# A nanobody against a STAS/SEC14 domain-containing protein

The nanobody covered a helical surface of its target, a STAS/SEC14 domain-containing protein from Eubacteriales, where an exposed tyrosine and aliphatic side chains lay among charged ones. All structures and outcomes described here were computed, so they are plausible predictions that no measurement has checked.

Target sequence: MKRIKDKFESEYDDIQLAINKKSFELNYNGGTIWCEHLDGMGINDQEVIAKFKGDLSKMMRPSVSSNVIINLDETKITESISNEIVEGLVGDNKRLRKVAFVGVDKKHYSLFKKIHNYSGAIVEFFDDYEKAKEWVL

Starting nanobody: QVQLAETGGGLVQPGGARTLSCAASESISSFNIMGWYRQAPGKPRELVAEILIGGSTNYGDSLKGRFTISRDNAANTVNLQMNNLAPEDTALYYCNAQNYPSDEVEEYWGQGTQVTVSS

Numbering is sequential along each chain, not an antibody scheme, and all edits were to the binder.

Initially, Ser56 in CDR2 hydrogen-bonded to target Glu87, Ile53 rested on target Asn83, and Glu50, Leu52 and Asn58 gathered around target Tyr118. Glu50 also formed a salt bridge with target Lys114. In CDR1, Asn32 met target Asn83 and Leu111, while Ile33 lay against target Lys114. Tyr100 and Asp103 in CDR3 covered target Lys106, Lys107, Ser110 and Leu111. This design was the first running best.

## CDR2 at target Glu87 and Tyr118

Step 1. Swapped into the running best, Glu50Val + Gly54Lys + Ser56Tyr + Thr57Leu was predicted to impair binding severely. The variant could not be placed reliably on the target. Valine cannot reproduce Glu50's salt bridge to target Lys114 or its hydrogen bond to target Tyr118, a plausible cost, although the other edits may have contributed.

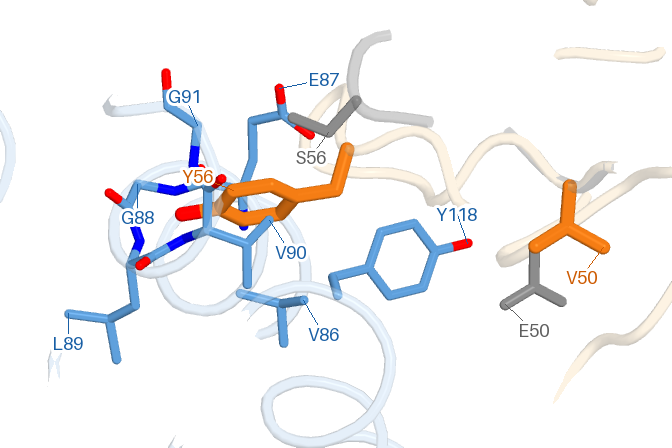
Ser56Tyr and Glu50Val overlaid on the earlier pose near target Glu87, Val90 and Tyr118, with old side chains gray, new ones orange and target residues blue. Throughout, dashed lines are the polar contacts of just the one model drawn; only those that persist from model to model count as bonds in the text.

Step 2. The Leu52Thr + Ser56Ala variant engaged the modelled target far less strongly than the running best did. No dependable pose emerged. Threonine offers target Tyr118 less nonpolar surface than leucine, and alanine lacks the hydroxyl that bonded to target Glu87, so either edit could have hurt.

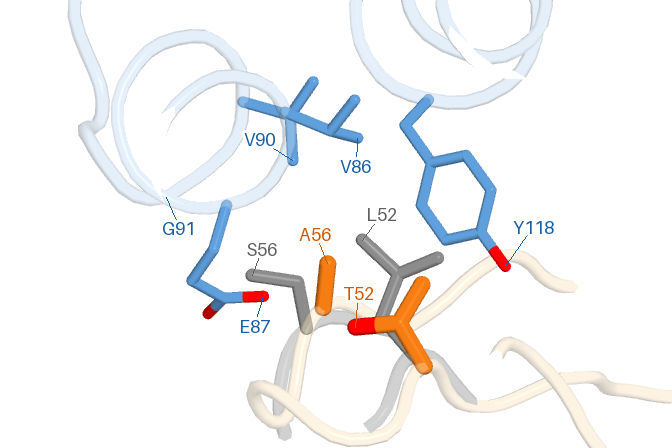
Ser56Ala and Leu52Thr overlaid on the earlier pose beside target Glu87, Val90 and Tyr118.

## The three loops across the target helices

Step 3. With Leu52Thr + Ser56Pro + Tyr100Phe + Glu104Asp, the binder likely ranked far below the running best. Its placement was uncertain. Tyr100 had lain against target Ser110 and Leu111, while Glu104 was peripheral. Proline removes both the hydroxyl and the backbone NH at position 56, which may have disrupted bonding to target Glu87.

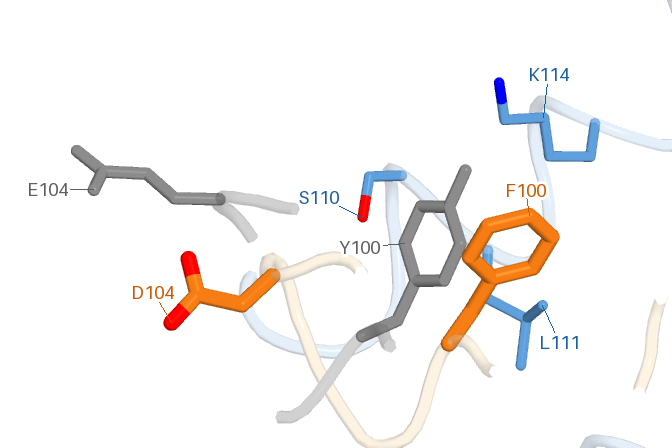
Tyr100Phe and Glu104Asp with target Ser110, Leu111 and Lys114.

Step 4. The binder bearing Ser56Gly + Asp103Thr was expected to engage the target much less tightly than the running best. Its contacts could not be established. Asp103 had hydrogen-bonded to target Lys107 and Ser110, and Ser56 to target Glu87, so two loops may have lost polar anchors together.

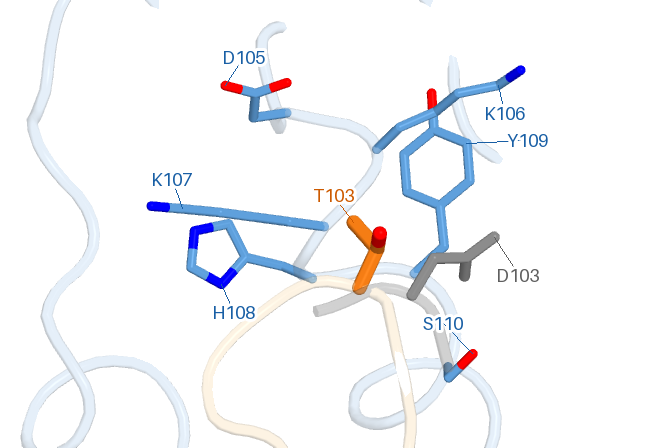
Asp103Thr overlaid on the earlier pose near target Lys106, Lys107 and Ser110.

Step 5. In the computed complex, the Ile33Phe + Ser56Ala variant bound far less favorably than the running best. It put a bulky ring where Ile33 had met target Lys114 and removed the hydroxyl facing target Glu87. Without a trustworthy pose, the cause remained unclear.

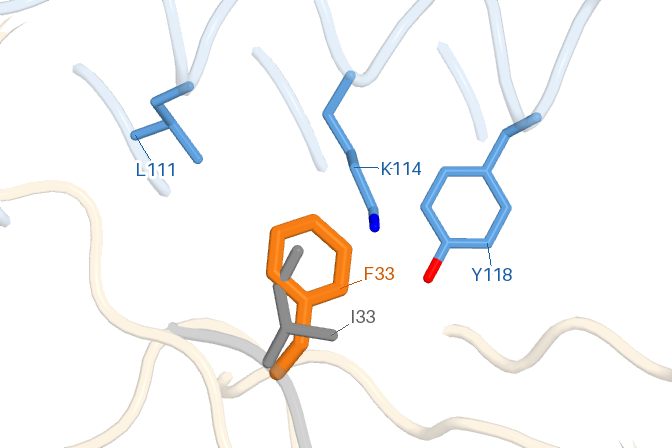
Ile33Phe with target Leu111, Lys114 and Tyr118.

Step 6. The Ile33Phe + Leu52Thr + Ser56Ala + Tyr100Phe variant's predicted grip was about the same as before. Phe33 reached beyond target Lys114 to Leu111 and Tyr118, Phe100 added contact with target Lys114, and Ala56 settled against target Val90 and Tyr118. Thr52 and the Gly54 backbone took over bonding to target Glu87, and Gln98 bonded to target Lys114. These gains apparently offset the loss of Ser56's bonds and of packing by Glu50 and Ile53. The edits were not kept.

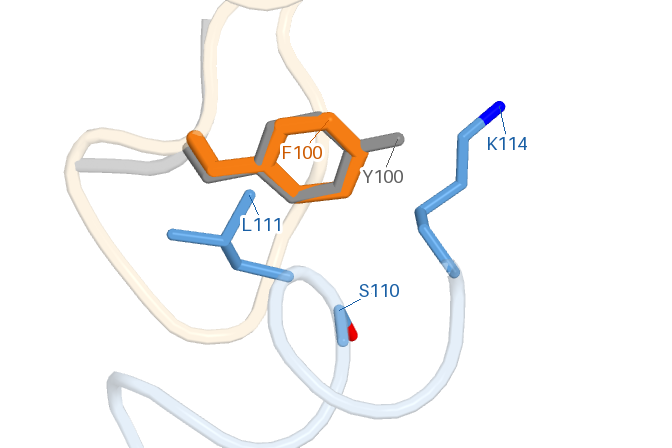
Tyr100Phe with target Ser110, Leu111 and Lys114.

Step 7. Introduced into the running best, Leu52Thr + Ser56Pro sharply impaired predicted binding. No reliable arrangement replaced the original contacts with target Tyr118 and Glu87. This pair was therefore damaging even without the CDR3 edits of step 3.

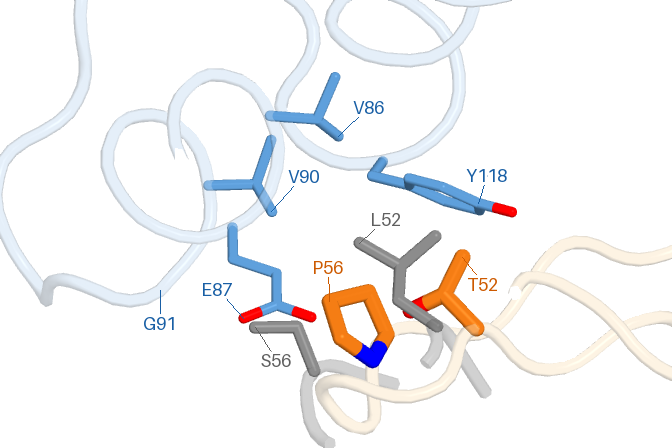
Ser56Pro and Leu52Thr with target Glu87, Val90 and Tyr118.

Step 8. The Ile33Val + Ile53Arg variant was computed to engage the target about as strongly as the running best did. Arg53 exchanged packing against target Asn83 for a salt bridge with target Glu79, while the smaller Val33 only grazed target Lys114 and Tyr118. The backbone bond to target Glu87 moved from Ser56 to Gly54. Gains and losses may have cancelled, and the starting design stayed.

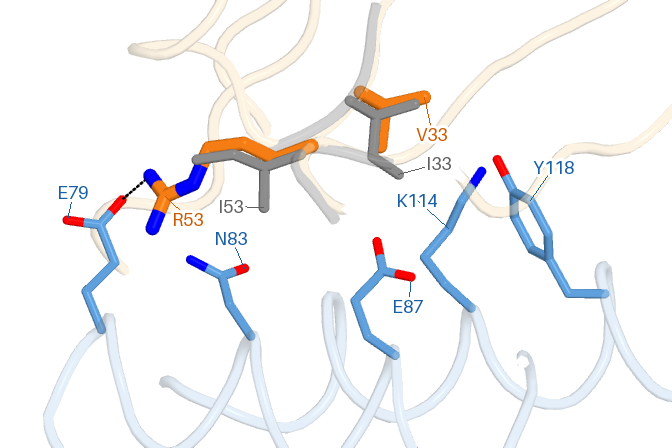
Ile53Arg and Ile33Val with target Glu79, Asn83, Lys114 and Tyr118.

Step 9. With Ile33Phe + Ile53Asn + Ser56Gln + Thr57Lys, the binder likely fell far below the running best. Phe33 again spanned target Leu111, Lys114 and Tyr118, and Lys57 stayed marginal. However, Asn53 lost the packing against target Asn83, and Gln56 lay on target Val90 and Gly91 instead of bonding to Glu87. Asp103 also lost hydrogen bonds to target Ser110, suggesting that the added packing could not repay the polar losses.

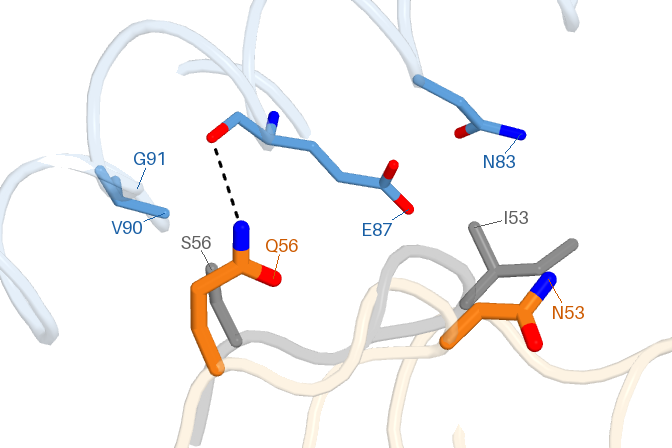
Ser56Gln and Ile53Asn with target Asn83, Glu87, Val90 and Gly91.

## Around target Tyr118 and Lys114

Step 10. The binder bearing Leu52Met + Asn58Val was predicted to engage the target more tightly than the running best. Both positions kept their contact with target Tyr118, and the longer, flexible methionine also reached target Val86 and Glu87. The Gly54 backbone gained a bond to target Glu87, although Glu50 stopped packing against target Tyr118. Broader nonpolar coverage may explain the gain, and both edits were carried forward as the new running best.

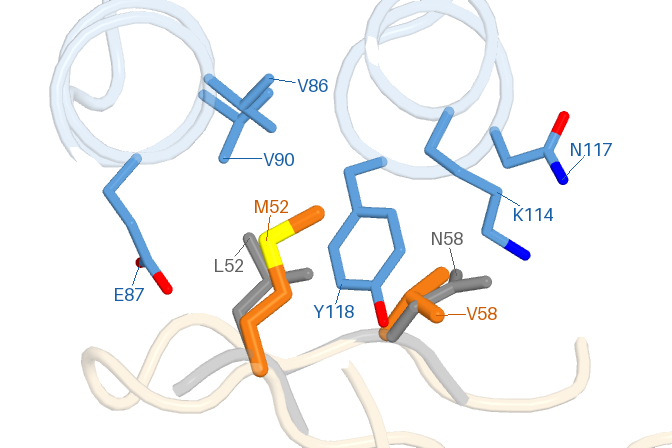
Leu52Met and Asn58Val with target Val86, Glu87 and Tyr118.

Step 11. In the modelled complex, the Ser56Ala + Gln98Phe variant bound much less favorably than the running best. Its position was unresolved. The hydroxyl that bonded to target Glu87 was gone, and a large ring may have fitted poorly where Gln98 had only brushed target Lys114.

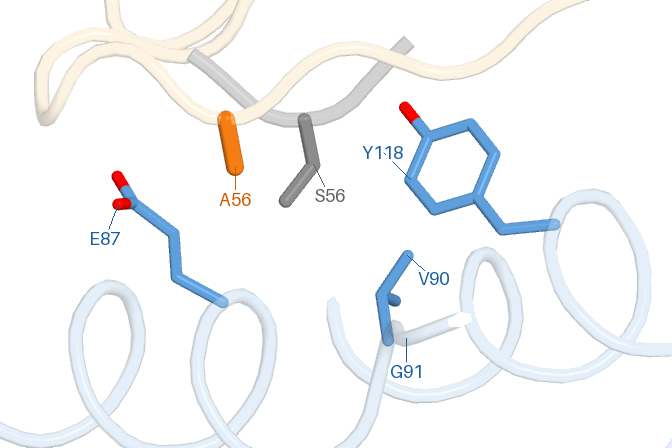
Ser56Ala with target Glu87, Val90, Gly91 and Tyr118.

Step 12. The Glu50Val + Ile53Asn + Gly55His + Glu104Asn variant's computed grip was far looser than before. No credible pose was found. Gly55 and Glu104 had made little contact, so the more evident suspects were the loss of Glu50's charge opposite target Lys114 and of Ile53's nonpolar surface against target Asn83.

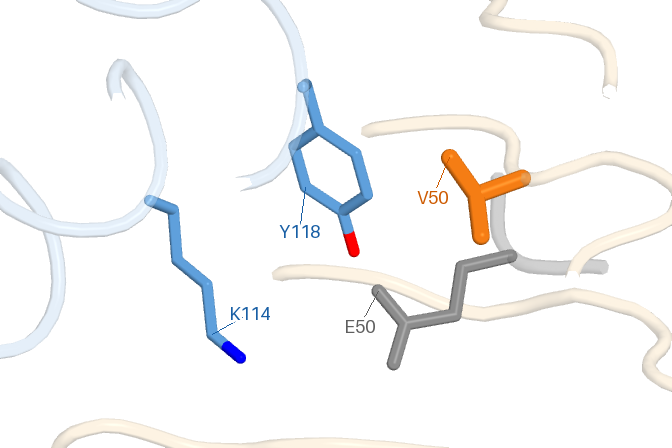
Glu50Val with target Lys114 and Tyr118.

Step 13. Swapped into the running best, Ile51Phe + Val58Ser greatly impaired modelled binding. Phe51 remained at the fringe of target Tyr118 and Ser58 still lay against it, while Glu50 and Met52 gained packing with target Tyr118 and Val90, respectively. The contacts did not explain the drop.

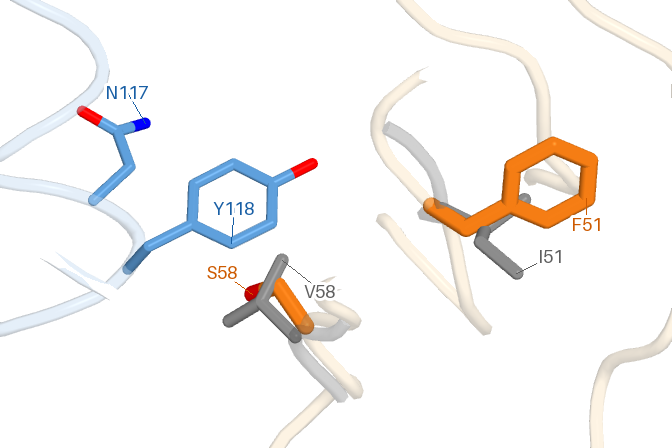
Val58Ser and Ile51Phe with target Asn117 and Tyr118.

## The CDR2 turn and the neighboring loops

Step 14. The Ser56Phe + Thr57Ile variant was expected to engage the target less strongly than the running best did. Phe56 kept the backbone bond to target Glu87 and spread over target Val90, Gly91 and Tyr118, while Ile57 made no lasting contact. Asn32 and Gly55 gained bonds to target Glu79 and Glu87, respectively. Losing the serine hydroxyl may have outweighed these additions.

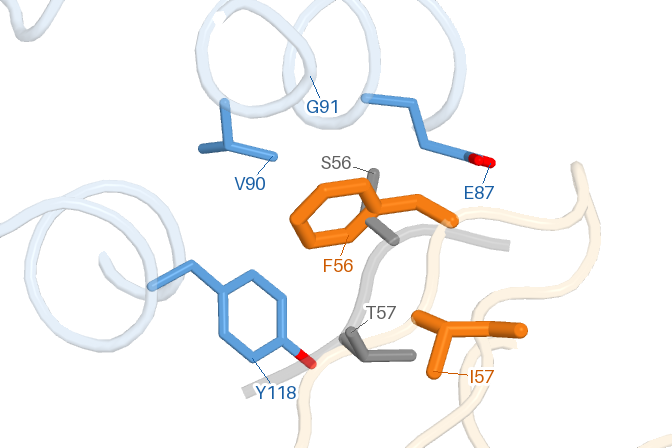
Ser56Phe and Thr57Ile with target Glu87, Val90, Gly91 and Tyr118.

Step 15. With Met52Tyr + Thr57Leu, the binder likely ranked far below the running best. It had no well-defined placement. Thr57 had been marginal, whereas Met52 had fitted against target Val86, Glu87 and Tyr118, a space perhaps too tight for a rigid ring.

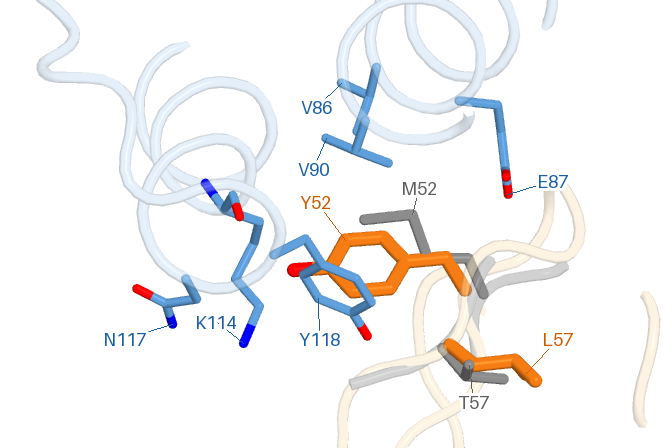
Met52Tyr and Thr57Leu overlaid on the earlier pose near target Val86, Glu87 and Tyr118.

Step 16. The binder bearing Glu50Leu + Gly54Arg engaged the target much less tightly in the prediction than the running best did. The new contacts were indeterminate. Leucine cannot form a salt bridge with target Lys114, and replacing glycine may have strained the turn whose backbone bonded to target Glu87.

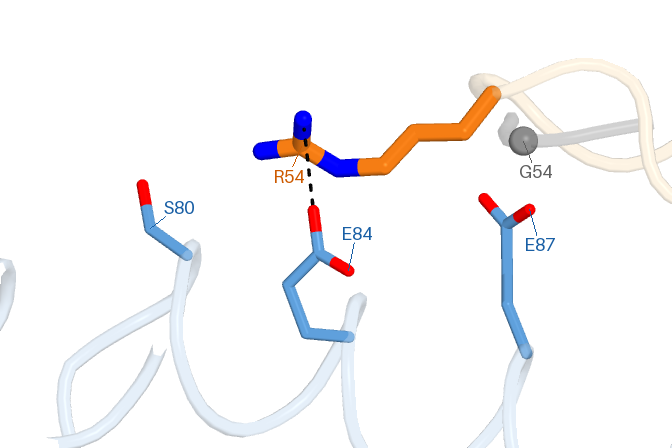
Gly54Arg with target Ser80, Glu84 and Glu87.

Step 17. In the computed complex, the Glu50Tyr + Thr57Tyr + Ser102Trp + Asp103His variant bound far less favorably than the running best. No convincing pose resulted. Aromatic rings replaced two small peripheral residues and the acidic side chains that had bonded to target Lys114, Tyr118 and Ser110, so both crowding and lost polar pairing were plausible.

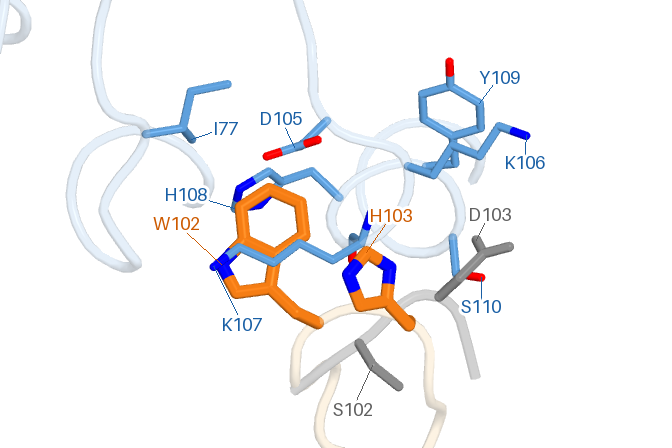
Asp103His and Ser102Trp overlaid on the earlier pose near target Lys106, Lys107 and Ser110.

Step 18. The Ser30Arg + Ile33Phe + Met52Thr + Ile53Arg variant's predicted grip was tighter than before. Phe33 extended from target Lys114 to Leu111 and Tyr118. Thr52 gave up methionine's wider packing but stayed against target Tyr118 and hydrogen-bonded to target Glu87. Arg53 left target Asn83 and bonded to target Glu87 through its backbone, while Arg30, like the serine, made no persistent contact. The Ser56 hydroxyl switched from target Glu87 to the backbone of target Val90, and Gln98 bonded to target Lys114. No edit could be credited alone, and all four were kept.

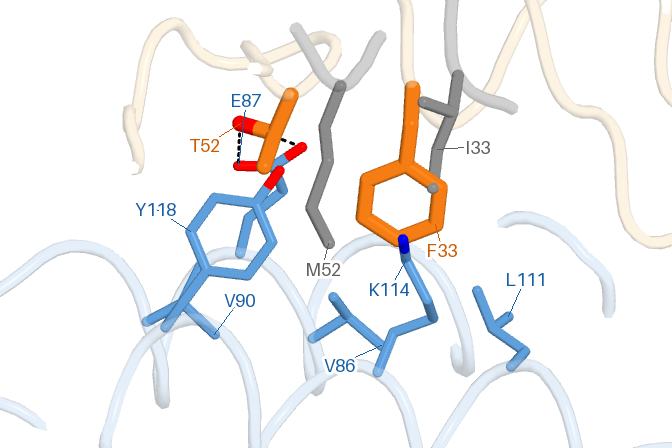
Met52Thr and Ile33Phe with target Glu87, Leu111, Lys114 and Tyr118.

## The whole interface

The overall best came from step 18 and was predicted to bind far better than the start, from which it differed by Ser30Arg + Ile33Phe + Leu52Thr + Ile53Arg + Asn58Val.

Final nanobody: QVQLAETGGGLVQPGGARTLSCAASESISRFNFMGWYRQAPGKPRELVAEITRGGSTVYGDSLKGRFTISRDNAANTVNLQMNNLAPEDTALYYCNAQNYPSDEVEEYWGQGTQVTVSS

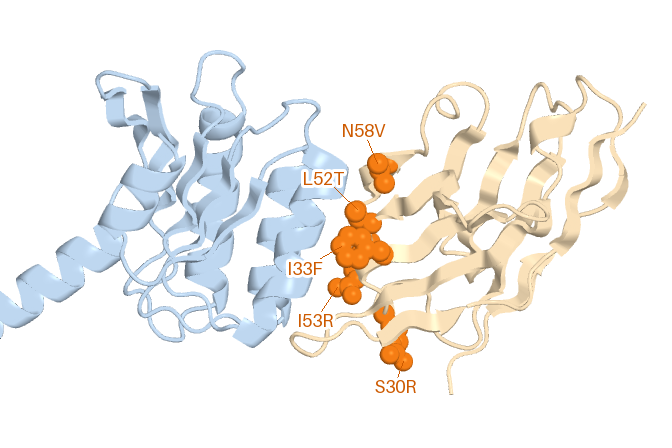
The final complex, with the target pale blue, the binder pale orange and side chains that differ from the start as orange spheres.

The predictions favored a binder that surrounded target Tyr118 with packing from positions 33, 52, 56 and 58, offered hydrogen bonds to target Glu87 from positions 52 to 54, and met target Lys114 with acidic Glu50 and polar Gln98. Aromatic Tyr100 and Asp103 held the adjoining surface around target Lys107, Ser110 and Leu111.

An aromatic ring at 33 and a small hydroxyl-bearing residue at 52 seemed to suit each other. Designs with both Phe33 and Thr52 tied or improved, whereas those with only one fared much worse, although all of the latter had also lost Ser56.

With the caution that edits always came in groups, the predictions favored keeping Glu50, Ser56, Asp103 and the glycines at 54 and 55, with a compact nonpolar valine at 58. They argued against aromatic rings at 51, 52 or 98, and against trading polar anchors for bulk alone.